# Side-chain replacements in a minibinder against an AlpA family phage regulatory protein

The target was an AlpA family phage regulatory protein from Burkholderiales: MSVVKNKGLRPAQAAEKLGIGLSTLWARAKHEADFPRPVKLGSRTTVFLESELDAWLSKRAAQSRGTVTA

The starting design was a minibinder of 81 residues: MSRKEKIDLLDAASDLFWAIPKGPAAVEEQMDFVIKLGGKKYRRRLESFKNQLLQAFKDDPSDLDRVKRIFLKVADYLENN

Backbone model:
């Protein structure tokens, strides 16, 4: 039970989940150490882990609400 | 091109992320695959991007950031056309 569903989303799906463009997804991966790392499953298969995308989005939402109040 | 085919093309282009640290031969191979998937609609621009990627390696093989910037342009082009 320690390993639960942790779907791998292809890059276009990951971008769609976050509500951003594909190029923005990769720009964040390039520039932001805290952005979820892509995972290589094979020579032609790259995914982002959905749990990591969800966690990142939650952190950014919390940061945005804190920044706005400041 | 169908939405599924376009998504497959975008995902194939995204694999350049992994090819870049492996060097110009890996990037060339990945771009040839992307060009094949894109067909005639995208061939001219994708071949131009391939040449830009390879030239960036020739100009400064240690500056992977420049190569990644060109990769971002490829992703932007494909998602908007």
């Amino acid at each position: 039970m320690s390993v639960v569903k942790n779907k791998g989303l292809r890059p276009a799906q990951a971008a769609e989940k976050l509500g951003i463009g594909l190029s923005t997804l990769w720009a964040r991966a390039k520039h932001e150490a805290d952005f979820p790392r892509p995972v290589k499953l094979g020579s032609r298969t790259t995914v982002f882990l959905e749990s990591e995308l969800d966690a990142w989005l939650s952190k950014r939402a919390a940061q945005s609400r804190g920044t706005v109040t400041a | 091109m169908s939405r599924k085919e376009k998504i497959d093309l975008l995902d194939a282009a995204s694999d350049l992320f992994w090819a870049i640290p492996k060097g110009p031969a890996a990037v060339e191979e990945q771009m040839d695959f992307v060009i094949k998937l894109g067909g005639k609609k995208y061939r001219r621009r994708l071949e131009s991007f391939k040449n830009q990627l390879l030239q960036a390696f020739k100009d400064d093989p240690s500056d992977l950031d420049r190569v990644k910037r060109i990769f971002l342009k490829v992703a932007d082009y494909l998602e908007n056309n």

The site comprised a helical region of the target, including Pro11, Leu22, Ser23, Trp26 and Lys30, together with strand residues such as Lys40 and Thr46 and the loop residues Arg10, Pro38 and Arg44. The binder met it mainly through helices 1 and 4, with a smaller contribution from helix 2.

All complexes were modeled, and every binding outcome was a prediction drawn from those models rather than a measurement. Each step was made on, and compared with, the best design so far, called the baseline.

## The surroundings of target Trp26

The first step, Phe17→Tyr, altered a helix 1 residue that lay against target Trp26 and Pro38. Predicted binding improved, and the variant became the baseline. Tyr17 kept both contacts, while binder Asp15 lost touch with target Arg44. No hydrogen bond to the target appeared for the added hydroxyl, so the contacts left the gain unexplained.

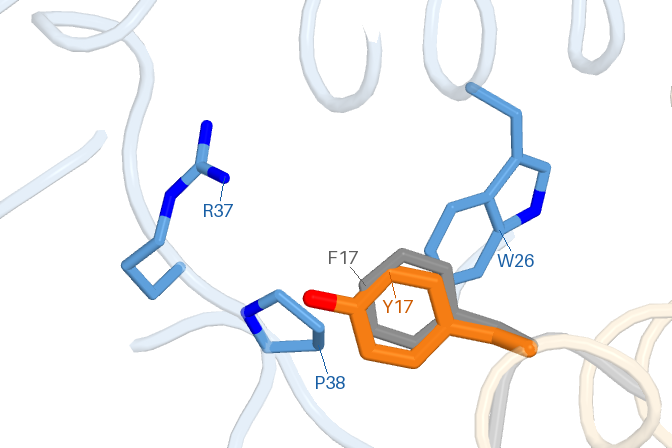
Phe17→Tyr beside target Trp26, Arg37 and Pro38, with the old side chain in gray, the new one in orange and target residues in blue. Each close-up shows one of several predicted models, with close polar atoms joined by dashes; the text goes by what most predictions agree on, which may be fewer bonds.

Asp65→Glu + Val74→Leu changed two positions in helix 4, where Asp65 formed a salt bridge with target Lys30 and Val74 had no persistent target contact. The pair reduced predicted binding and was dropped. Glu65 preserved the bridge and Leu74 stayed clear of the target, but binder Glu79 lost a hydrogen bond to target Ser23. This step alone could not assign the loss to either replacement.

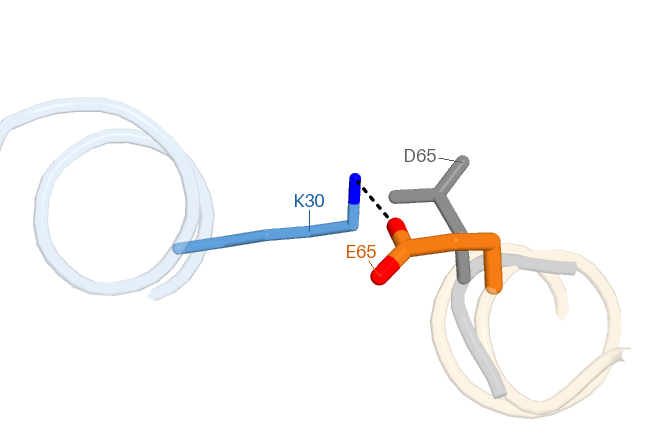
Asp65→Glu with target Lys30.

## The basic residues of the target site

In helix 1, Asp15→Glu lengthened an acidic side chain that was hydrogen-bonded to target Thr46. Predicted binding was greatly improved, and Glu15 was carried forward. It bonded to both the side chain and backbone of target Thr46, formed a salt bridge with target Lys40 and rested against target Arg44. The extra methylene probably let the carboxylate reach partners that aspartate could not engage together.

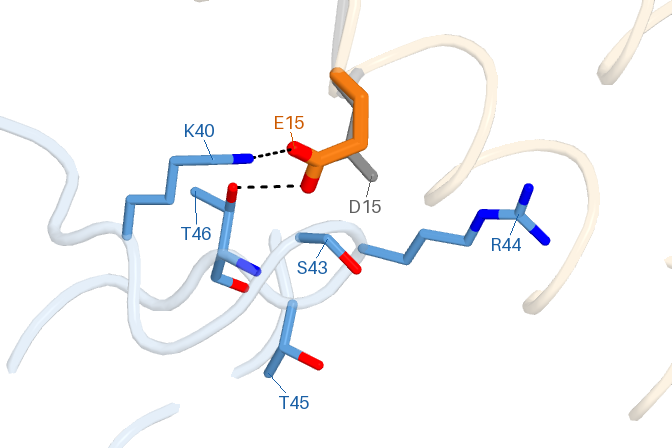
Asp15→Glu among target Lys40, Arg44 and Thr46.

Lys68→Phe replaced a helix 4 lysine that lay alongside target Lys30. This improved predicted binding and entered the baseline. The ring contacted target Trp26 and Ala27 as well as Lys30, and binder Leu72 gained contact with target Ser23. Phenylalanine likely covered more nonpolar surface while removing a positive charge from beside another.

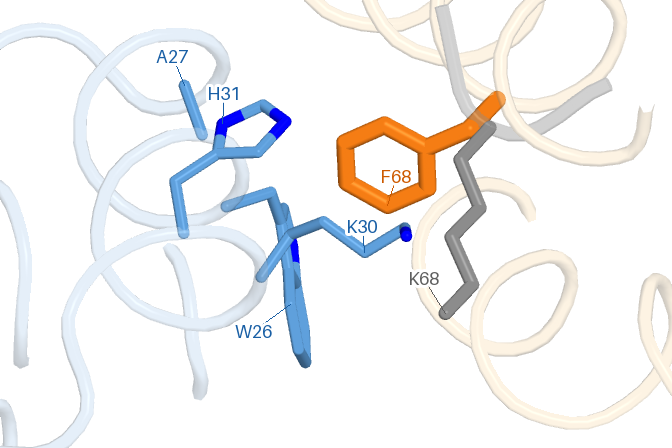
Lys68→Phe near target Trp26, Ala27, Lys30 and His31.

On helix 2, Phe33→Tyr added a hydroxyl to a ring that leaned on target Arg44. Predicted binding was essentially unchanged, so Phe33 stayed. Tyr33 kept the contact and added a hydrogen bond to the same arginine. That bond may have done little more than replace bonds to water.

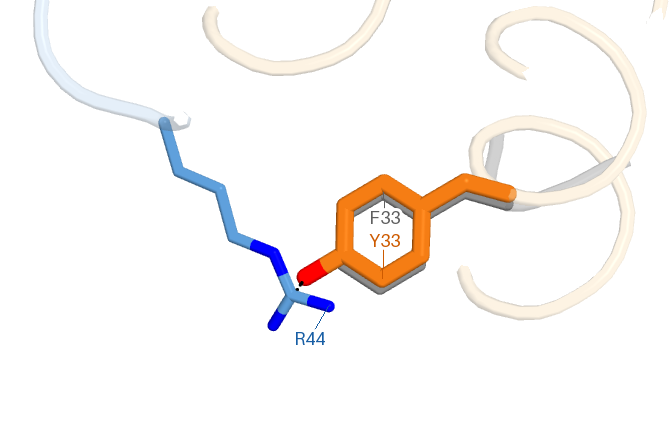
Phe33→Tyr next to target Arg44.

Glu15→Lys reversed the charge of the binder residue that engaged target Lys40, Arg44 and Thr46. A large reduction in predicted binding followed, and Glu15 was retained. Lys15 touched target Arg44 and bonded to its backbone, but the links to target Lys40 and Thr46 were gone. Binder Asp11 and Phe33 lost their contacts with target Arg10 and Arg44, respectively, and binder Lys22 now sat near the like charge of target Lys40. This basic patch evidently suited an acid and repelled added positive charge.

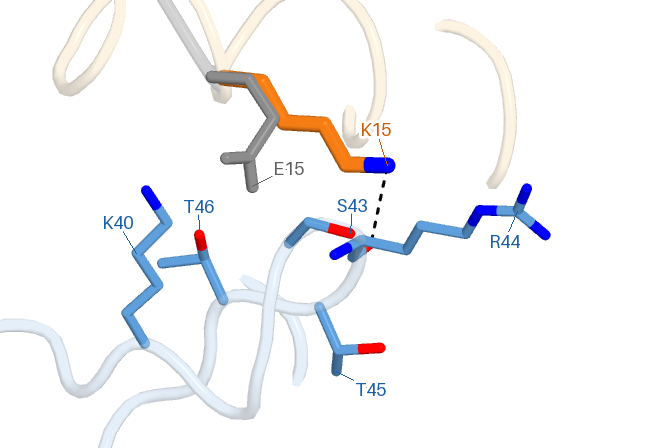
Glu15→Lys among target Lys40, Arg44 and Thr46.

## The edge at target Arg10 and Ala12

The next step was Asp11→Asn + Leu53→Phe. Asp11 in helix 1 lay against target Arg10 and formed a salt bridge with it, whereas Leu53 in helix 3 made no lasting target contact. Predicted binding improved, and both replacements were kept. Asn11 still touched the arginine but traded the bridge for a hydrogen bond to the backbone of target Ala12, and the backbone of binder Leu72 bonded to target Ser23. Phe53 remained outside the interface, though it might have acted through the binder's fold, so neither replacement could be credited alone.

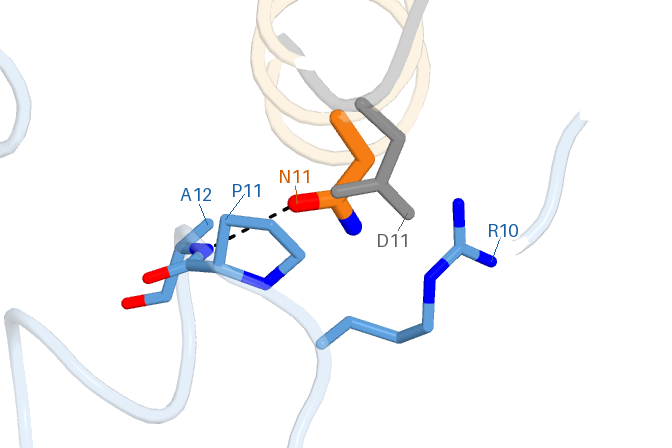
Asp11→Asn beside target Arg10, Pro11 and Ala12.

Asn11→Glu put an acid in place of the amide that contacted target Arg10 and Ala12. Predicted binding was reduced, leaving Asn11 in the baseline. Glu11 restored the salt bridge with target Arg10 but lacked the bond to target Ala12, and binder Glu79 lost its bond to the backbone of target Ser23. A well-placed backbone hydrogen bond seemed to be worth more here than charge pairing.

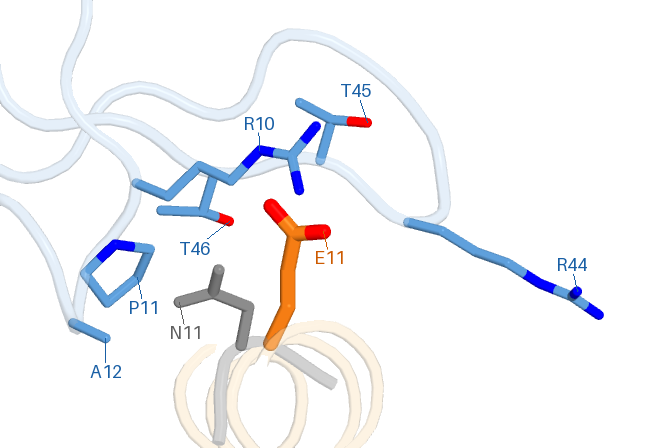
Asn11→Glu with target Arg10, Pro11, Ala12 and the segment from Arg44 to Thr46.

## The helical face of the target and its margins

Tyr17→Ile + Phe68→Ile exchanged two binder rings for branched aliphatic side chains. Both rings touched target Trp26, with Tyr17 also reaching target Pro38 and Phe68 target Lys30. The variant showed reduced predicted binding and was set aside. Ile17 kept only the tryptophan contact and Ile68 only the lysine contact. Binder Asp65 lost its bridge to target Lys30, although binder Arg3 gained one to target Glu16. The smaller side chains probably covered this face less fully, but their separate effects were not resolved.

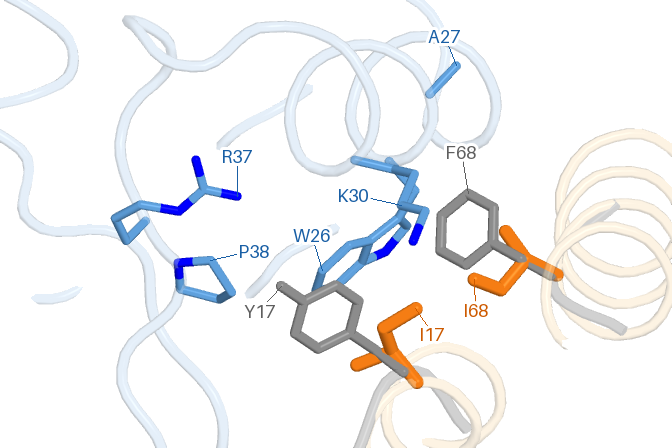
Tyr17→Ile + Phe68→Ile around target Trp26, Lys30 and Pro38.

Glu79→Asp shortened a helix 4 residue that touched target Gly21 and Leu22 and bonded to the backbone of target Leu22 and Ser23. Predicted binding did not appreciably change, and the baseline stood. Asp79 reproduced these contacts, and the bridge from binder Arg3 to target Glu16 appeared again. Either acid could apparently accept hydrogen bonds from the backbone at the start of this target helix.

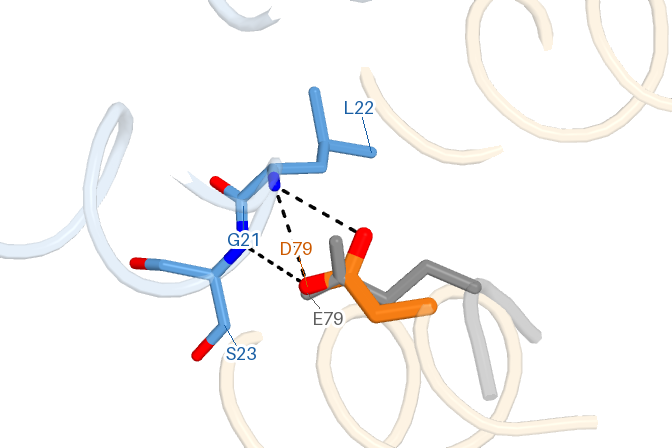
Glu79→Asp at target Gly21, Leu22 and Ser23.

Arg3→Thr altered a helix 1 residue with no consistent target contact in the baseline. It left predicted binding unchanged and was not adopted. Thr3 found no stable partner either, suggesting that the arginine's occasional salt bridge contributed little.

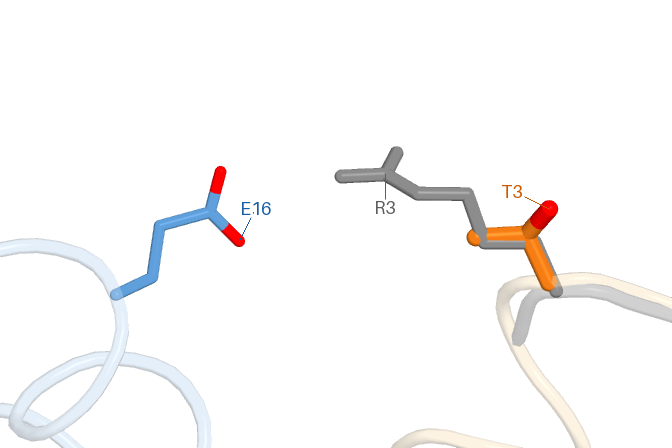
Arg3→Thr with target Glu16.

Phe71→Glu introduced a charge where a helix 4 ring rested on target Trp26. Predicted binding was reduced, and Phe71 was kept. Glu71 only grazed the tryptophan, and binder Phe68 lost contact with it too. A carboxylate was presumably a poor substitute for a broad nonpolar surface against the indole.

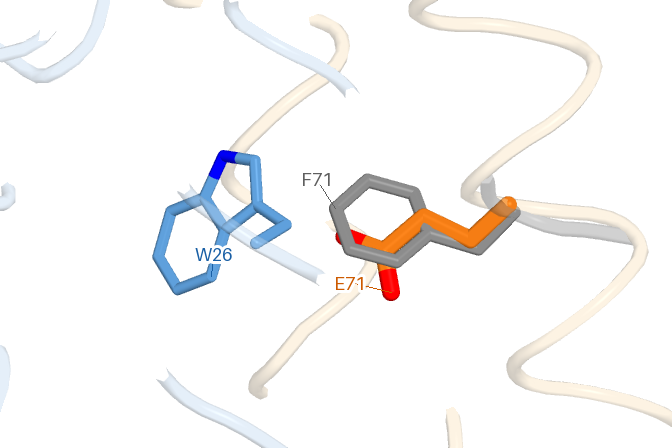
Phe71→Glu beside target Trp26.

Val74→Leu was then made alone, at a binder position lacking regular contact with the target. With predicted binding unchanged, Val74 remained. Leu74 likewise stayed out of the interface. This pointed to Asp65→Glu as the likelier cause of the earlier paired loss, although the baseline had changed in between.

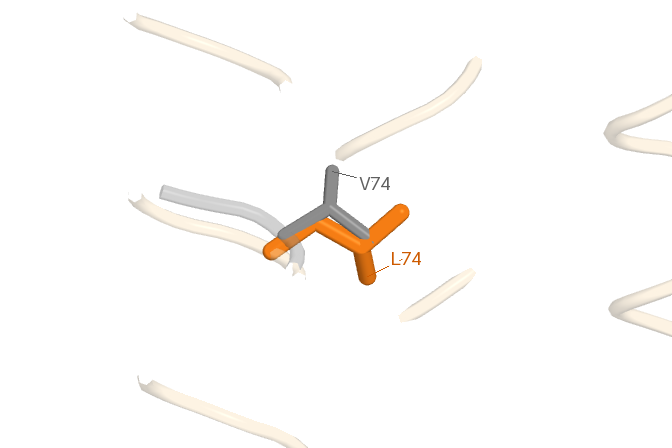
Val74→Leu, with no target residue near enough to be drawn.

Phe71→Ile replaced the ring on target Trp26 with an aliphatic side chain. Predicted binding was sharply reduced, and the baseline was retained. The complex could not be modeled reliably, so no new contacts could be described. Taken with the glutamate variant, this suggested that the position needed the size or flat shape of a ring, and that hydrophobicity alone was insufficient.

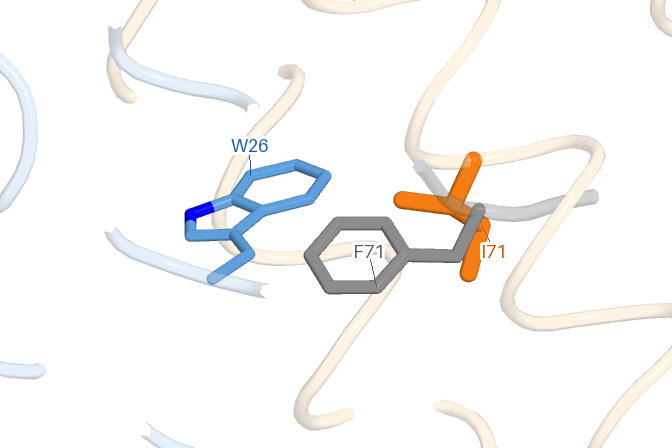
Phe71→Ile beside target Trp26.

## The flanks of the site

Asn11→Asp + Trp18→Tyr changed two helix 1 residues. Asn11 contacted target Arg10 and Ala12, while Trp18 lay across target Pro38, Lys40 and Thr46 and hydrogen-bonded to the threonine. Together they reduced predicted binding, and neither was kept. Asp11 exchanged its backbone bond for the salt bridge with target Arg10, and Tyr18 lost both the proline contact and the hydrogen bond. Elsewhere, binder Ile7 and Phe68 gained contacts, but binder Leu10 parted from target Ala12 and hydrogen bonds to target Ser23 were lost. Either replacement could have been responsible.

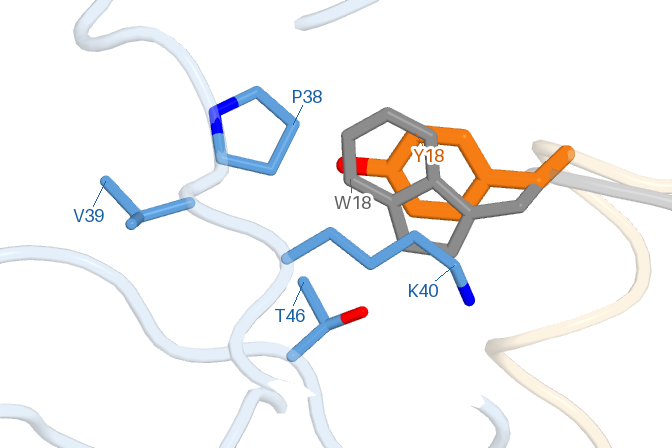
Trp18→Tyr among target Pro38, Val39, Lys40 and Thr46.

Glu79→Gln removed the charge from the binder residue bonded to the backbone of target Leu22 and Ser23. Predicted binding was about the same, and Glu79 stayed. Gln79 held only the bond to target Leu22; binder Leu72 lost its bond to target Ser23, while binder Phe68 gained contact with target Ala27. Tolerance of both aspartate and glutamine implied that neither exact length nor charge was critical here.

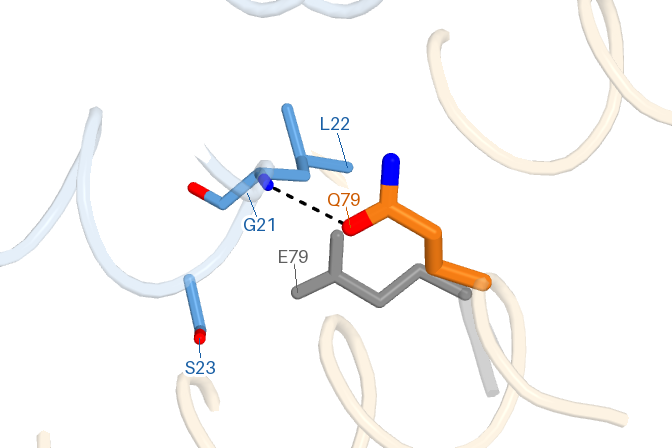
Glu79→Gln at target Gly21, Leu22 and Ser23.

## The interface as a whole

The best design in the series carried Asp11→Asn + Asp15→Glu + Phe17→Tyr + Leu53→Phe + Lys68→Phe. Its predicted binding was greatly improved over the start, and its interface was modeled with confidence.

Its sequence was: MSRKEKIDLLNAASELYWAIPKGPAAVEEQMDFVIKLGGKKYRRRLESFKNQFLQAFKDDPSDLDRVFRIFLKVADYLENN

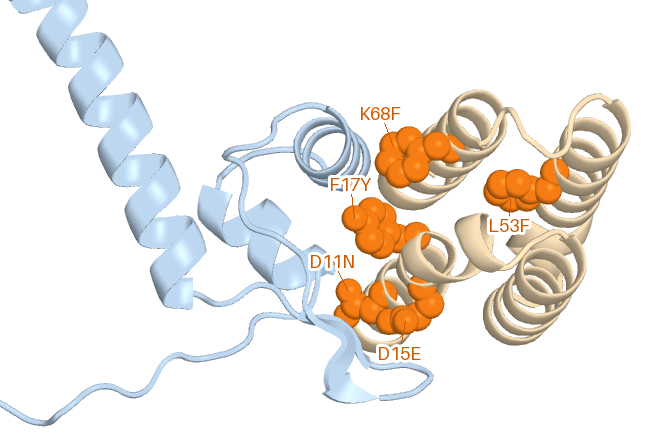
The final complex, with the target in pale blue, the binder in pale orange and side chains that differ from the start as orange spheres.

The predictions favored aromatic side chains around target Trp26, supplied by binder Tyr17, Phe68 and Phe71, and a glutamate at binder position 15 long enough to join target Lys40 and Thr46. At binder position 11 they preferred asparagine, bonded to the target backbone, over glutamate. Binder Trp18 and Asp65 also appeared worth keeping, although each was replaced only as part of a pair. Binder Leu10, Ser14, Leu72 and Ala75 made further contacts but were never varied, while positions 3, 33, 74 and 79 tolerated the single replacements tried.

The predictions disfavored a positive charge at binder position 15, an acid or a branched aliphatic residue at 71, and the joint loss of the rings at 17 and 68. An added salt bridge or hydrogen bond did not reliably improve predicted binding. The favored binder combined aromatic cover of the target's helical face with polar groups of suitable reach and charge on its flanks.